Single-residue variants of a minibinder against a DUF7831 domain-containing protein

The target is a DUF7831 domain-containing protein: MNNRKKSKILIFNGFWTEKDVLNFPRGLFVYGDNDAQFGKGGQAIIRDLSNTIGLSTKKYPTHDKNSYYTDKEYEQNIVKINKGIQNIITKSKKYDYVVLPRDGFGTGLSKLPEKAPKTFKYLCEQIEILKQNL

The starting minibinder has 63 residues: MTAQEAYEKFKASGDISLLASAIGIKVEAVKNVEYDADENVLTFYLDEGGEVSPEIPGSDVRF

Modelled complex:
């Protein structure tokens, strides 16, 4: 049984900019990232700002076959996702809100639904748990 | 306070800064606020074109 608290989660609809993040210093913006933690594609356009944190859903920011998570590496993928979730929880203690993209994670450049459907299901489950526990 | 109560305070005062302050966003970043009574959702429309809402409908706004 969860203990009902006021929601710490805000949902951002649309594509955020660096100005959005600068205008919302009490919010921690969670963006989809890659294991190399490089590039500003898609949601990661805000990575250089301090009130952001990445959640890795692909290996590299490129389009090479080796850049994507696949379910051949499911066990490794869930370890990375678990660590990413824990890092979000830890950093969120410094903020009033956690801002999540309405479009979710892994559905854009990472192509998780098609390339790693089992990993994607796990990720979605963990995001729902995160929302409930924050 | 509830999303409805926060919206009613905004309507009564005409002061959007109360709502912007409640979620910790700069007042000048907020173009408009709308309340959907059917869904009990308060939505902040931002100057860059995006929108933010509490994830749980009717959630209290922090002050």
């Amino acid at each position: 049984m969860n203990n009902r608290k006021k929601s710490k989660i805000l949902i951002f609809n649309g594509f955020w900019t660096e100005k959005d993040v600068l205008n919302f210093p009490r919010g921690l913006f969670v963006y989809g990232d890659n294991d190399a933690q490089f590039g500003k594609g898609g949601q990661a356009i805000i990575r250089d700002l301090s009130n952001t944190i990445g959640l890795s859903t692909k290996k590299y920011p490129t389009h090479d076959k080796n850049s994507y998570y696949t379910d051949k590496e499911y066990e490794q993928n869930i370890v990375k996702i678990n660590k990413g979730i824990q890092n979000i929880i830890t950093k969120s203690k410094k903020y009033d809100y956690v801002v999540l993209p309405r479009d979710g994670f892994g559905t854009g450049l990472s192509k998780l639904p098609e390339k790693a459907p089992k990993t994607f299901k796990y990720l979605c489950e963990q995001i729902e748990i995160l929302k409930q526990n924050l | 306070m509830t999303a409805q109560e926060a919206y009613e305070k905004f309507k009564a005062s005409g002061d959007i800064s109360l709502l912007a302050s409640a979620i910790g966003i700069k007042v000048e970043a907020v173009k408009n606020v709308e309340y959907d009574a059917d869904e009990n959702v308060l939505t902040f429309y931002l100057d860059e074109g995006g929108e933010v809402s509490p994830e749980i409908p009717g959630s209290d706004v922090r002050f």

All structures and changes in binding described here are computed predictions, and none has been checked by experiment.

The first mutant changes binder Glu48 to Gly. This loop glutamate forms a hydrogen bond with target Thr17 and a salt bridge with Lys19, and lies against Lys19 and Asp20. The mutant scores below the starting design, which remains the incumbent, or best design so far. No reliable bound structure emerges, plausibly because glycine has no side chain to make these contacts and also loosens the loop.

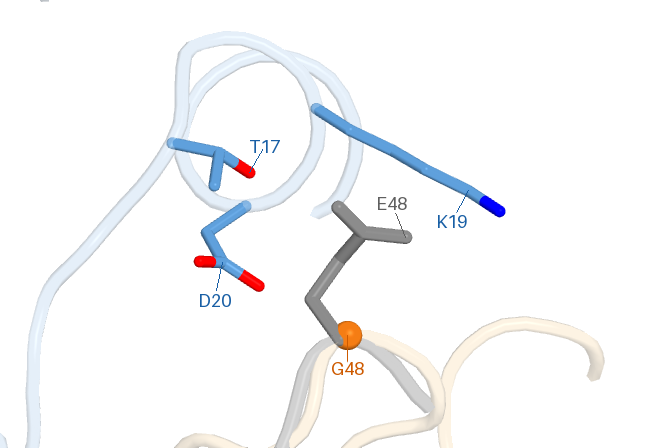
Binder Glu48 to Gly, with the old side chain in gray, the new residue in orange, and target Thr17, Lys19 and Asp20 in blue. In every panel, a dashed line is a polar contact in that particular model; the text counts only contacts that most of the models share.

Glu51 to Asp shortens a residue in the binder's third strand that hydrogen bonds to target Asn13 through both backbone and side chain. Computed binding goes up, and the mutant becomes the incumbent. Aspartate keeps both bonds and also rests against Asn13, suggesting that the shorter chain fits more closely. Elsewhere, binder Asp60 gains a salt bridge to target Arg4 and binder Asp47 is no longer near the like charge of target Asp20, although some contacts with target Tyr97 and Asn23 are lost.

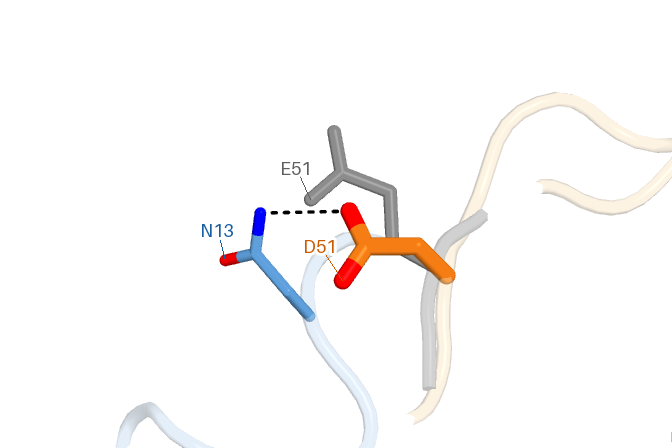
Binder Glu51 to Asp beside target Asn13.

Glu48 to Val puts a branched hydrophobic residue in place of the binder glutamate that meets target Thr17, Lys19 and Asp20. The result is a large predicted loss, and the binder cannot be placed with confidence. Like glycine, valine offers neither a negative charge nor a side-chain hydrogen bond, which probably explains both results.

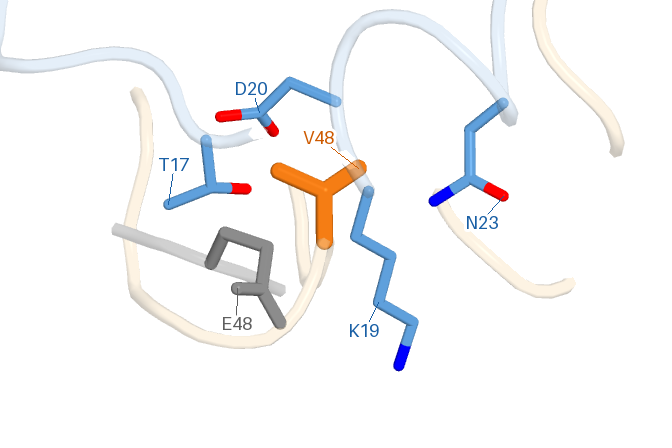
Binder Glu48 to Val, laid onto the incumbent's pose, with target Thr17, Lys19, Asp20 and Asn23.

In the binder's third strand, Glu55 to Asn alters a residue that pairs with the backbone of target Ile9, touches Ile9 and Ile11, and forms a salt bridge with Lys131 near the like-charged Glu128. Computed binding is about the same, so the edit is not kept. Asparagine retains the backbone bond and packing, while binder Pro54 loses contact with target Leu10. Removing the charge may cancel an attraction and a repulsion together.

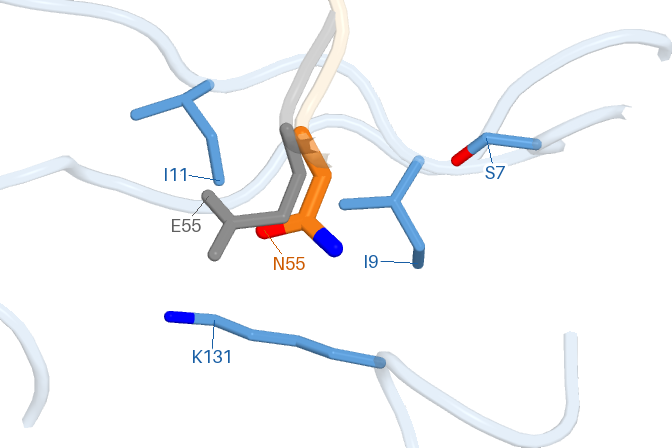
Binder Glu55 to Asn among target Ser7, Ile9, Ile11 and Lys131.

Asp60 to Ser replaces the binder loop residue that forms a salt bridge with target Arg4. The modelled interaction gets much weaker, and the bound arrangement becomes uncertain. This stretch of the target, Arg4, Lys5 and Lys6, is strongly basic, and a neutral hydroxyl is probably a poor substitute for a carboxylate beside it.

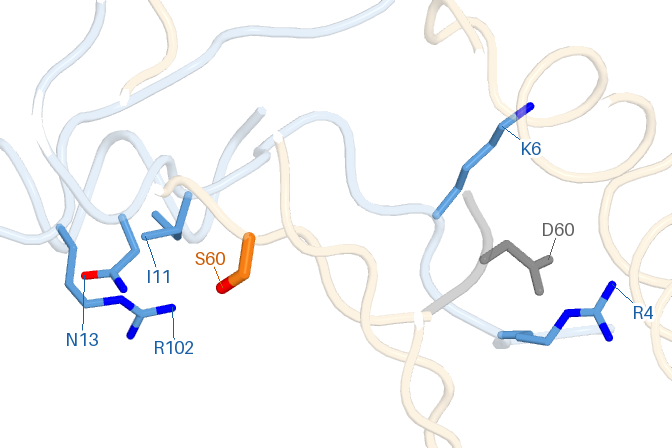
Binder Asp60 to Ser, laid onto the incumbent's pose, with target residues including Arg4 and Lys6.

Binder Leu46, in the second strand, lies against target Phe12. Changing Leu46 to Ile is computed to be strongly unfavorable, and no dependable model of the complex results. The two residues match in size and are both hydrophobic, so shape is the likely cause: isoleucine branches nearer the backbone and may not meet the aromatic ring as leucine does.

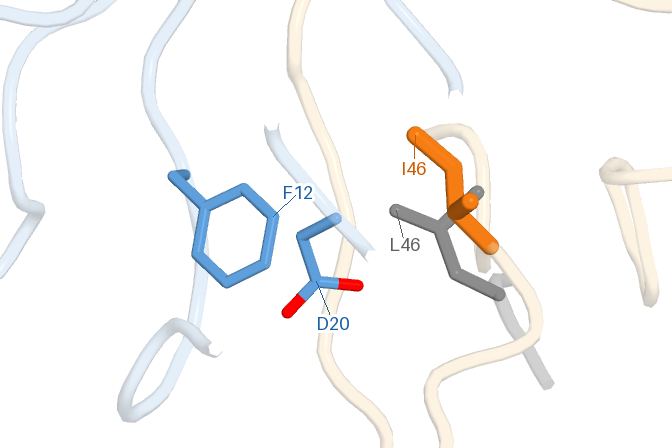
Binder Leu46 to Ile with target Phe12 and Asp20.

Pro54 to Leu changes a residue of the binder's third strand that touches target Leu10. This mutant scores far above the incumbent and replaces it. Leucine contacts both Leu10 and Tyr97 of the target, while binder Glu55 gives up its contacts with target Ile9 and Ile11. The longer side chain probably buries more hydrophobic surface, and removing proline may also let the strand relax.

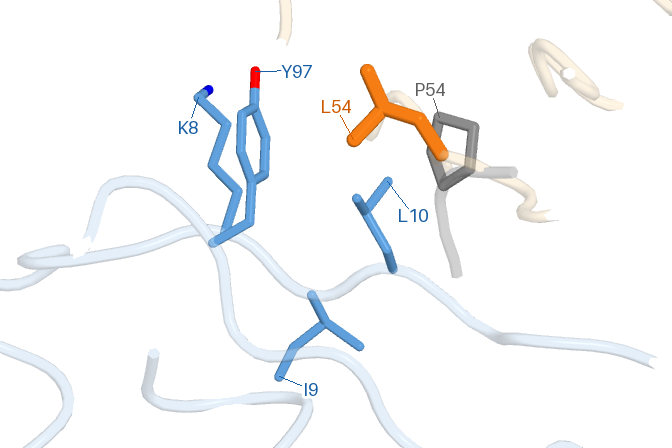
Binder Pro54 to Leu with target Lys8, Ile9, Leu10 and Tyr97.

Ile23 to Glu introduces a charge in the binder's second helix, where isoleucine rests on target Tyr97. Computed binding goes down sharply, with no well-defined placement of the binder. The tyrosine ring probably needs a nonpolar partner of suitable shape, and a carboxylate would be costly to withdraw from water here.

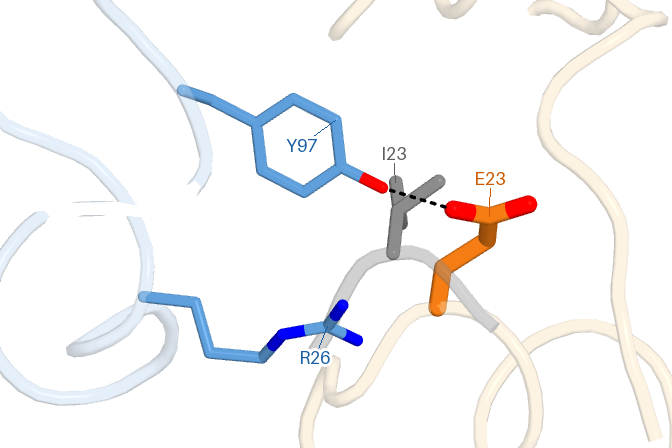
Binder Ile23 to Glu near target Arg26 and Tyr97.

Leu54 to Met exchanges the binder side chain covering target Leu10 and Tyr97 for a more flexible one. The mutant scores about level with the incumbent, and leucine stays. Methionine reaches the same two residues, and new contacts appear from binder Ser21 to target Arg26 and from binder Val52 to target Leu10. Either sizeable hydrophobic side chain seems to satisfy this site.

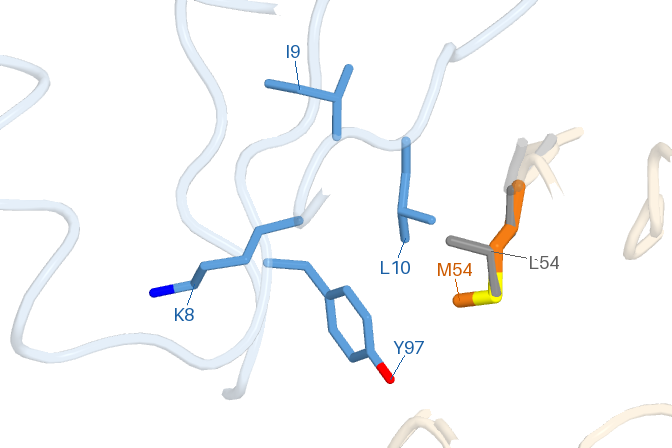
Binder Leu54 to Met with target Lys8, Ile9, Leu10 and Tyr97.

Ile25 to Met alters a binder loop residue that sits against target Phe24. The modelled interaction gets weaker. Methionine still touches Phe24, so the contacts do not explain the difference, though its flexible chain may be harder to hold in place.

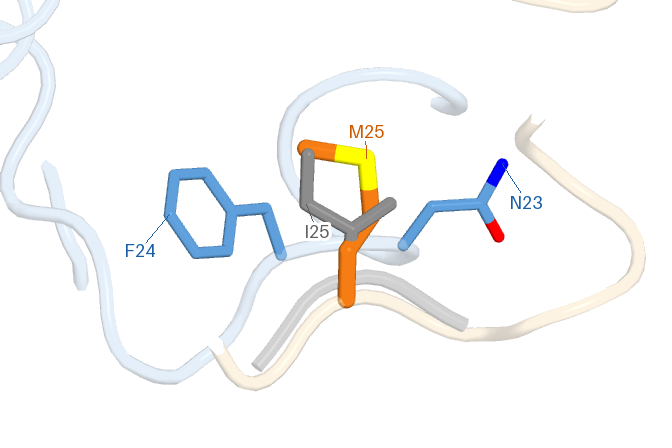
Binder Ile25 to Met beside target Asn23 and Phe24.

Ile23 to Trp enlarges the binder helix residue that meets target Tyr97. A large predicted loss follows. Tryptophan still touches Tyr97, but the binder shifts: its Ser53 now bonds to target Asn13, its Leu54 meets target Phe12, and its Asp47 and Glu48 lose contacts at target Lys19 and Thr17. Taken with the glutamate mutant, this suggests that position 23 needs moderate size as well as hydrophobicity.

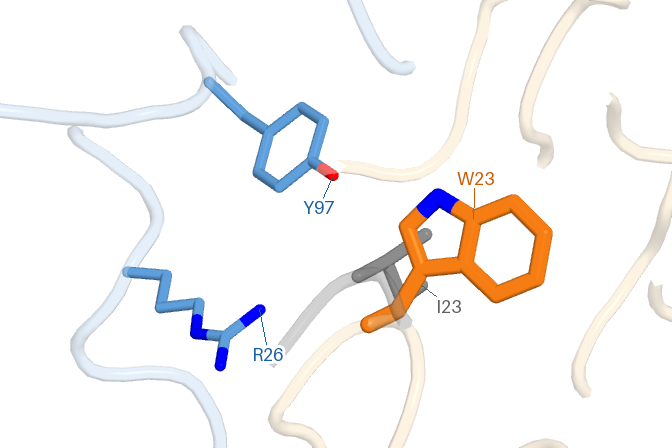
Binder Ile23 to Trp near target Arg26 and Tyr97.

Ala29 to Ser adds a hydroxyl to a binder loop residue in contact with target Asn23. The edit brings a predicted gain and is carried forward. Serine keeps that contact, and binder Val52 gains one with target Leu10. A small polar residue may suit the neighboring amide, but no new hydrogen bond appears, so the cause is uncertain.

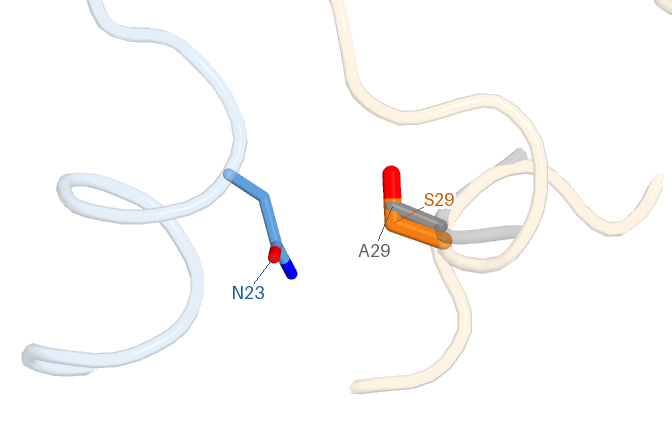
Binder Ala29 to Ser beside target Asn23.

Near the binder's C terminus, Val61 to Glu puts an acid where valine lies along target Arg4, Lys5 and Lys6. Computed binding goes down. Despite the positive charges nearby, glutamate finds no lasting partner, and binder Leu54 and Glu55 lose their hold on target Ser7, with Leu54 also leaving Tyr97. Valine may serve by packing against the nonpolar parts of the basic residues.

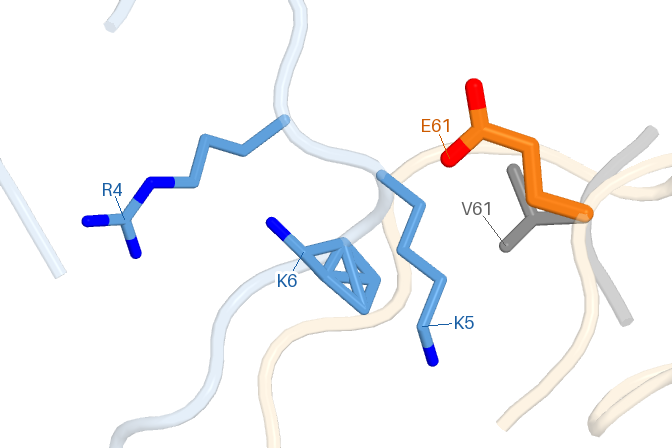
Binder Val61 to Glu with target Arg4, Lys5 and Lys6.

Asp47 to His replaces a binder loop residue that forms a salt bridge with target Lys19. The edit is computed to be unfavorable. Histidine makes no persistent target contact, and the contacts of binder Leu54 with target Tyr97 and binder Ile56 with target Lys6 disappear. Lys19 appears to favor having both binder acids, Asp47 and Glu48, beside it.

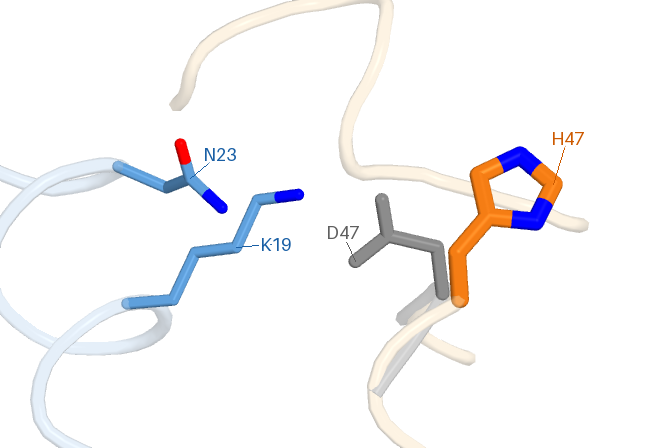
Binder Asp47 to His near target Lys19 and Asn23.

Ser53 to Leu adds bulk in the binder's third strand, where serine pairs backbone to backbone with target Ile11. The mutant scores far below the incumbent. Leucine pairs with target Asn13 instead and lies against it, and in this displaced pose binder Glu48 loses target Thr17 and Lys19. The larger side chain probably does not fit the original alignment of the strands.

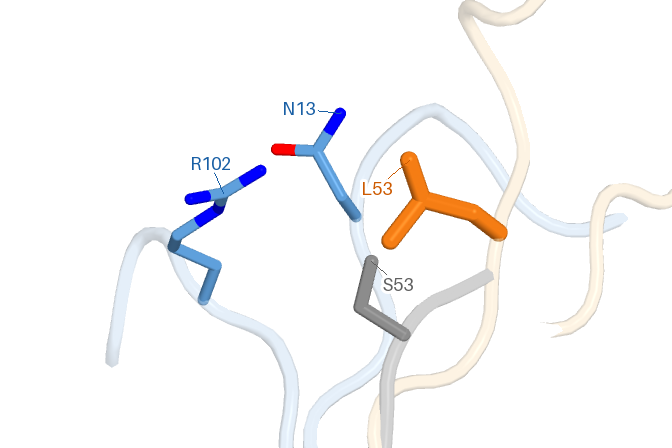
Binder Ser53 to Leu, with the incumbent laid onto the new pose, near target Asn13 and Arg102.

Gly50 to Leu gives a side chain to a position in the same binder strand that only grazes target Phe12 and Asn13. The modelled interaction weakens. Leucine makes no consistent contact, and the binder again shifts, with its Ser53 bonding to target Asn13 and its Glu48 leaving target Thr17 and Lys19. Glycine may allow a backbone shape or close approach that leucine cannot.

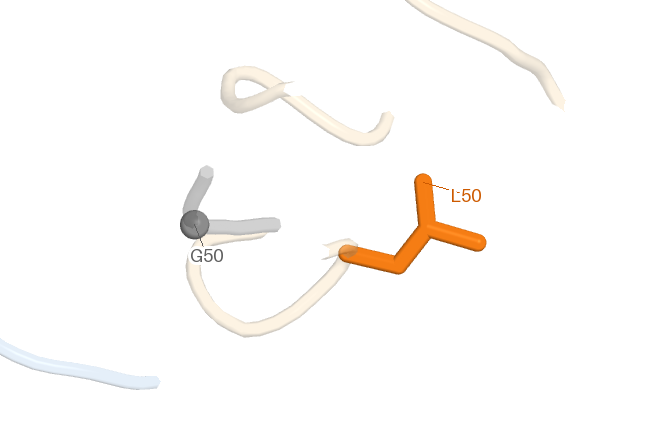
Binder Gly50 to Leu, with the incumbent laid onto the new pose and no target residue close enough to draw.

Ser53 to Val places a residue common in strands at the binder's backbone pairing with target Ile11. Computed binding falls steeply, and the model settles on no trustworthy complex. As with leucine, the likely reason is that this position needs a small or polar side chain, even though its observed bond in the model uses the backbone.

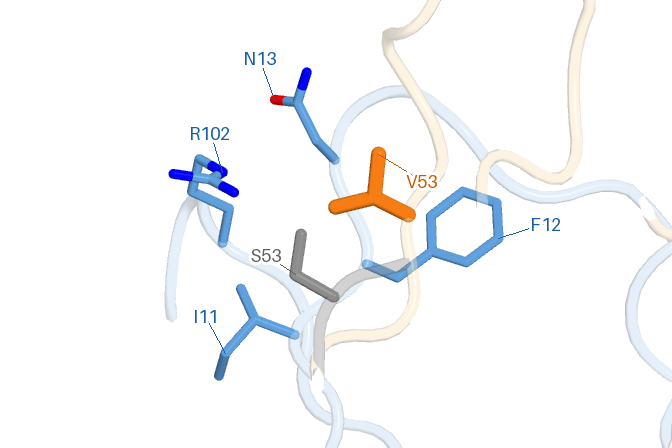
Binder Ser53 to Val, laid onto the incumbent's pose, with target Ile11, Phe12, Asn13 and Arg102.

Asp60 to Tyr substitutes an aromatic ring for the binder carboxylate paired with target Arg4. The predicted loss is large. Tyrosine only brushes target Tyr97, while binder Leu54 loses target Ser7 and Tyr97 and binder Glu55 loses its backbone bond to Ser7. Neither a small nor a large neutral residue replaces aspartate, which points to the charge as the important feature.

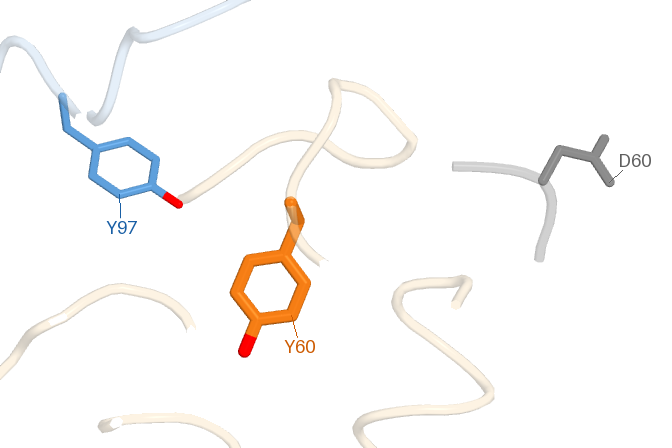
Binder Asp60 to Tyr, with the incumbent laid onto the new pose, near target Tyr97.

Val52 to Phe enlarges a residue of the binder's third strand that contacts target Leu10 and Phe12. The modelled interaction gets much weaker. Phenylalanine keeps both contacts and also reaches target Phe24, but binder Leu54 and Glu55 separate from target Ser7, and binder Ile56 from target Lys6. The ring may act as a wedge, adding local contact while lifting the end of the strand.

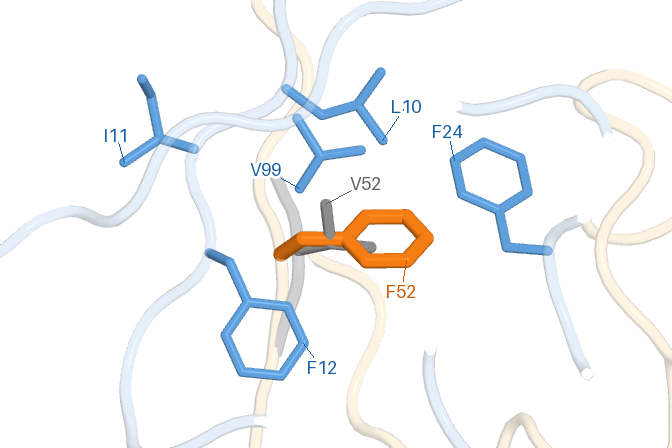
Binder Val52 to Phe among target Leu10, Ile11, Phe12, Phe24 and Val99.

The best design of the series carries Glu51 to Asp, Pro54 to Leu and Ala29 to Ser. It scores far above the starting design, and its interface is predicted with confidence.

Its sequence is: MTAQEAYEKFKASGDISLLASAIGIKVESVKNVEYDADENVLTFYLDEGGDVSLEIPGSDVRF

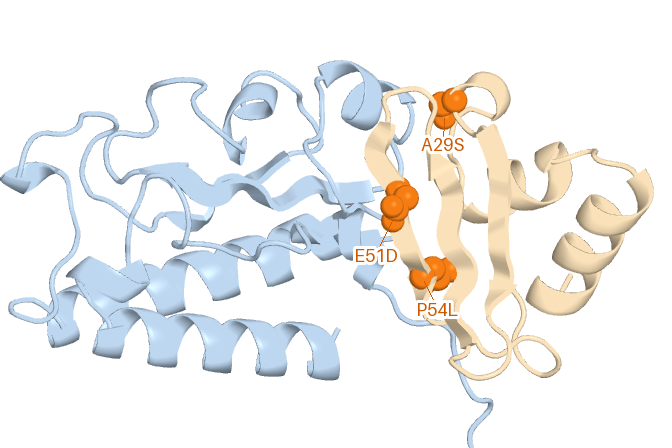
The final complex, with the target in pale blue, the binder in pale orange and the side chains that differ from the start as orange spheres.

The predictions favor a binder whose strand runs along target residues 7 to 13, with backbone bonds from binder Asp51, Ser53 and Glu55 to target Asn13, Ile11 and Ser7, respectively. In that strand they prefer glycine at 50, the shorter acid at 51, valine at 52, serine at 53, and leucine or methionine at 54 to span target Leu10 and Tyr97. The target's aromatic residues are best met by aliphatic side chains of particular shape: binder Ile23 on Tyr97, Ile25 on Phe24 and Leu46 on Phe12. Binder acids are favored at 47 and 48 for target Lys19 and at 60 for target Arg4, with valine at 61 along the target's basic loop. Target Asn23 takes a backbone bond from binder Lys26 and is better matched by serine than alanine at binder position 29.

The predictions disfavor removing the acids at binder positions 47, 48 and 60, placing an acid at 23 or 61, and adding bulk at 23, 50, 52 or 53, where a larger residue can disturb contacts far from the edit. Even conservative exchanges, to methionine at 25 or isoleucine at 46, are expected to weaken binding.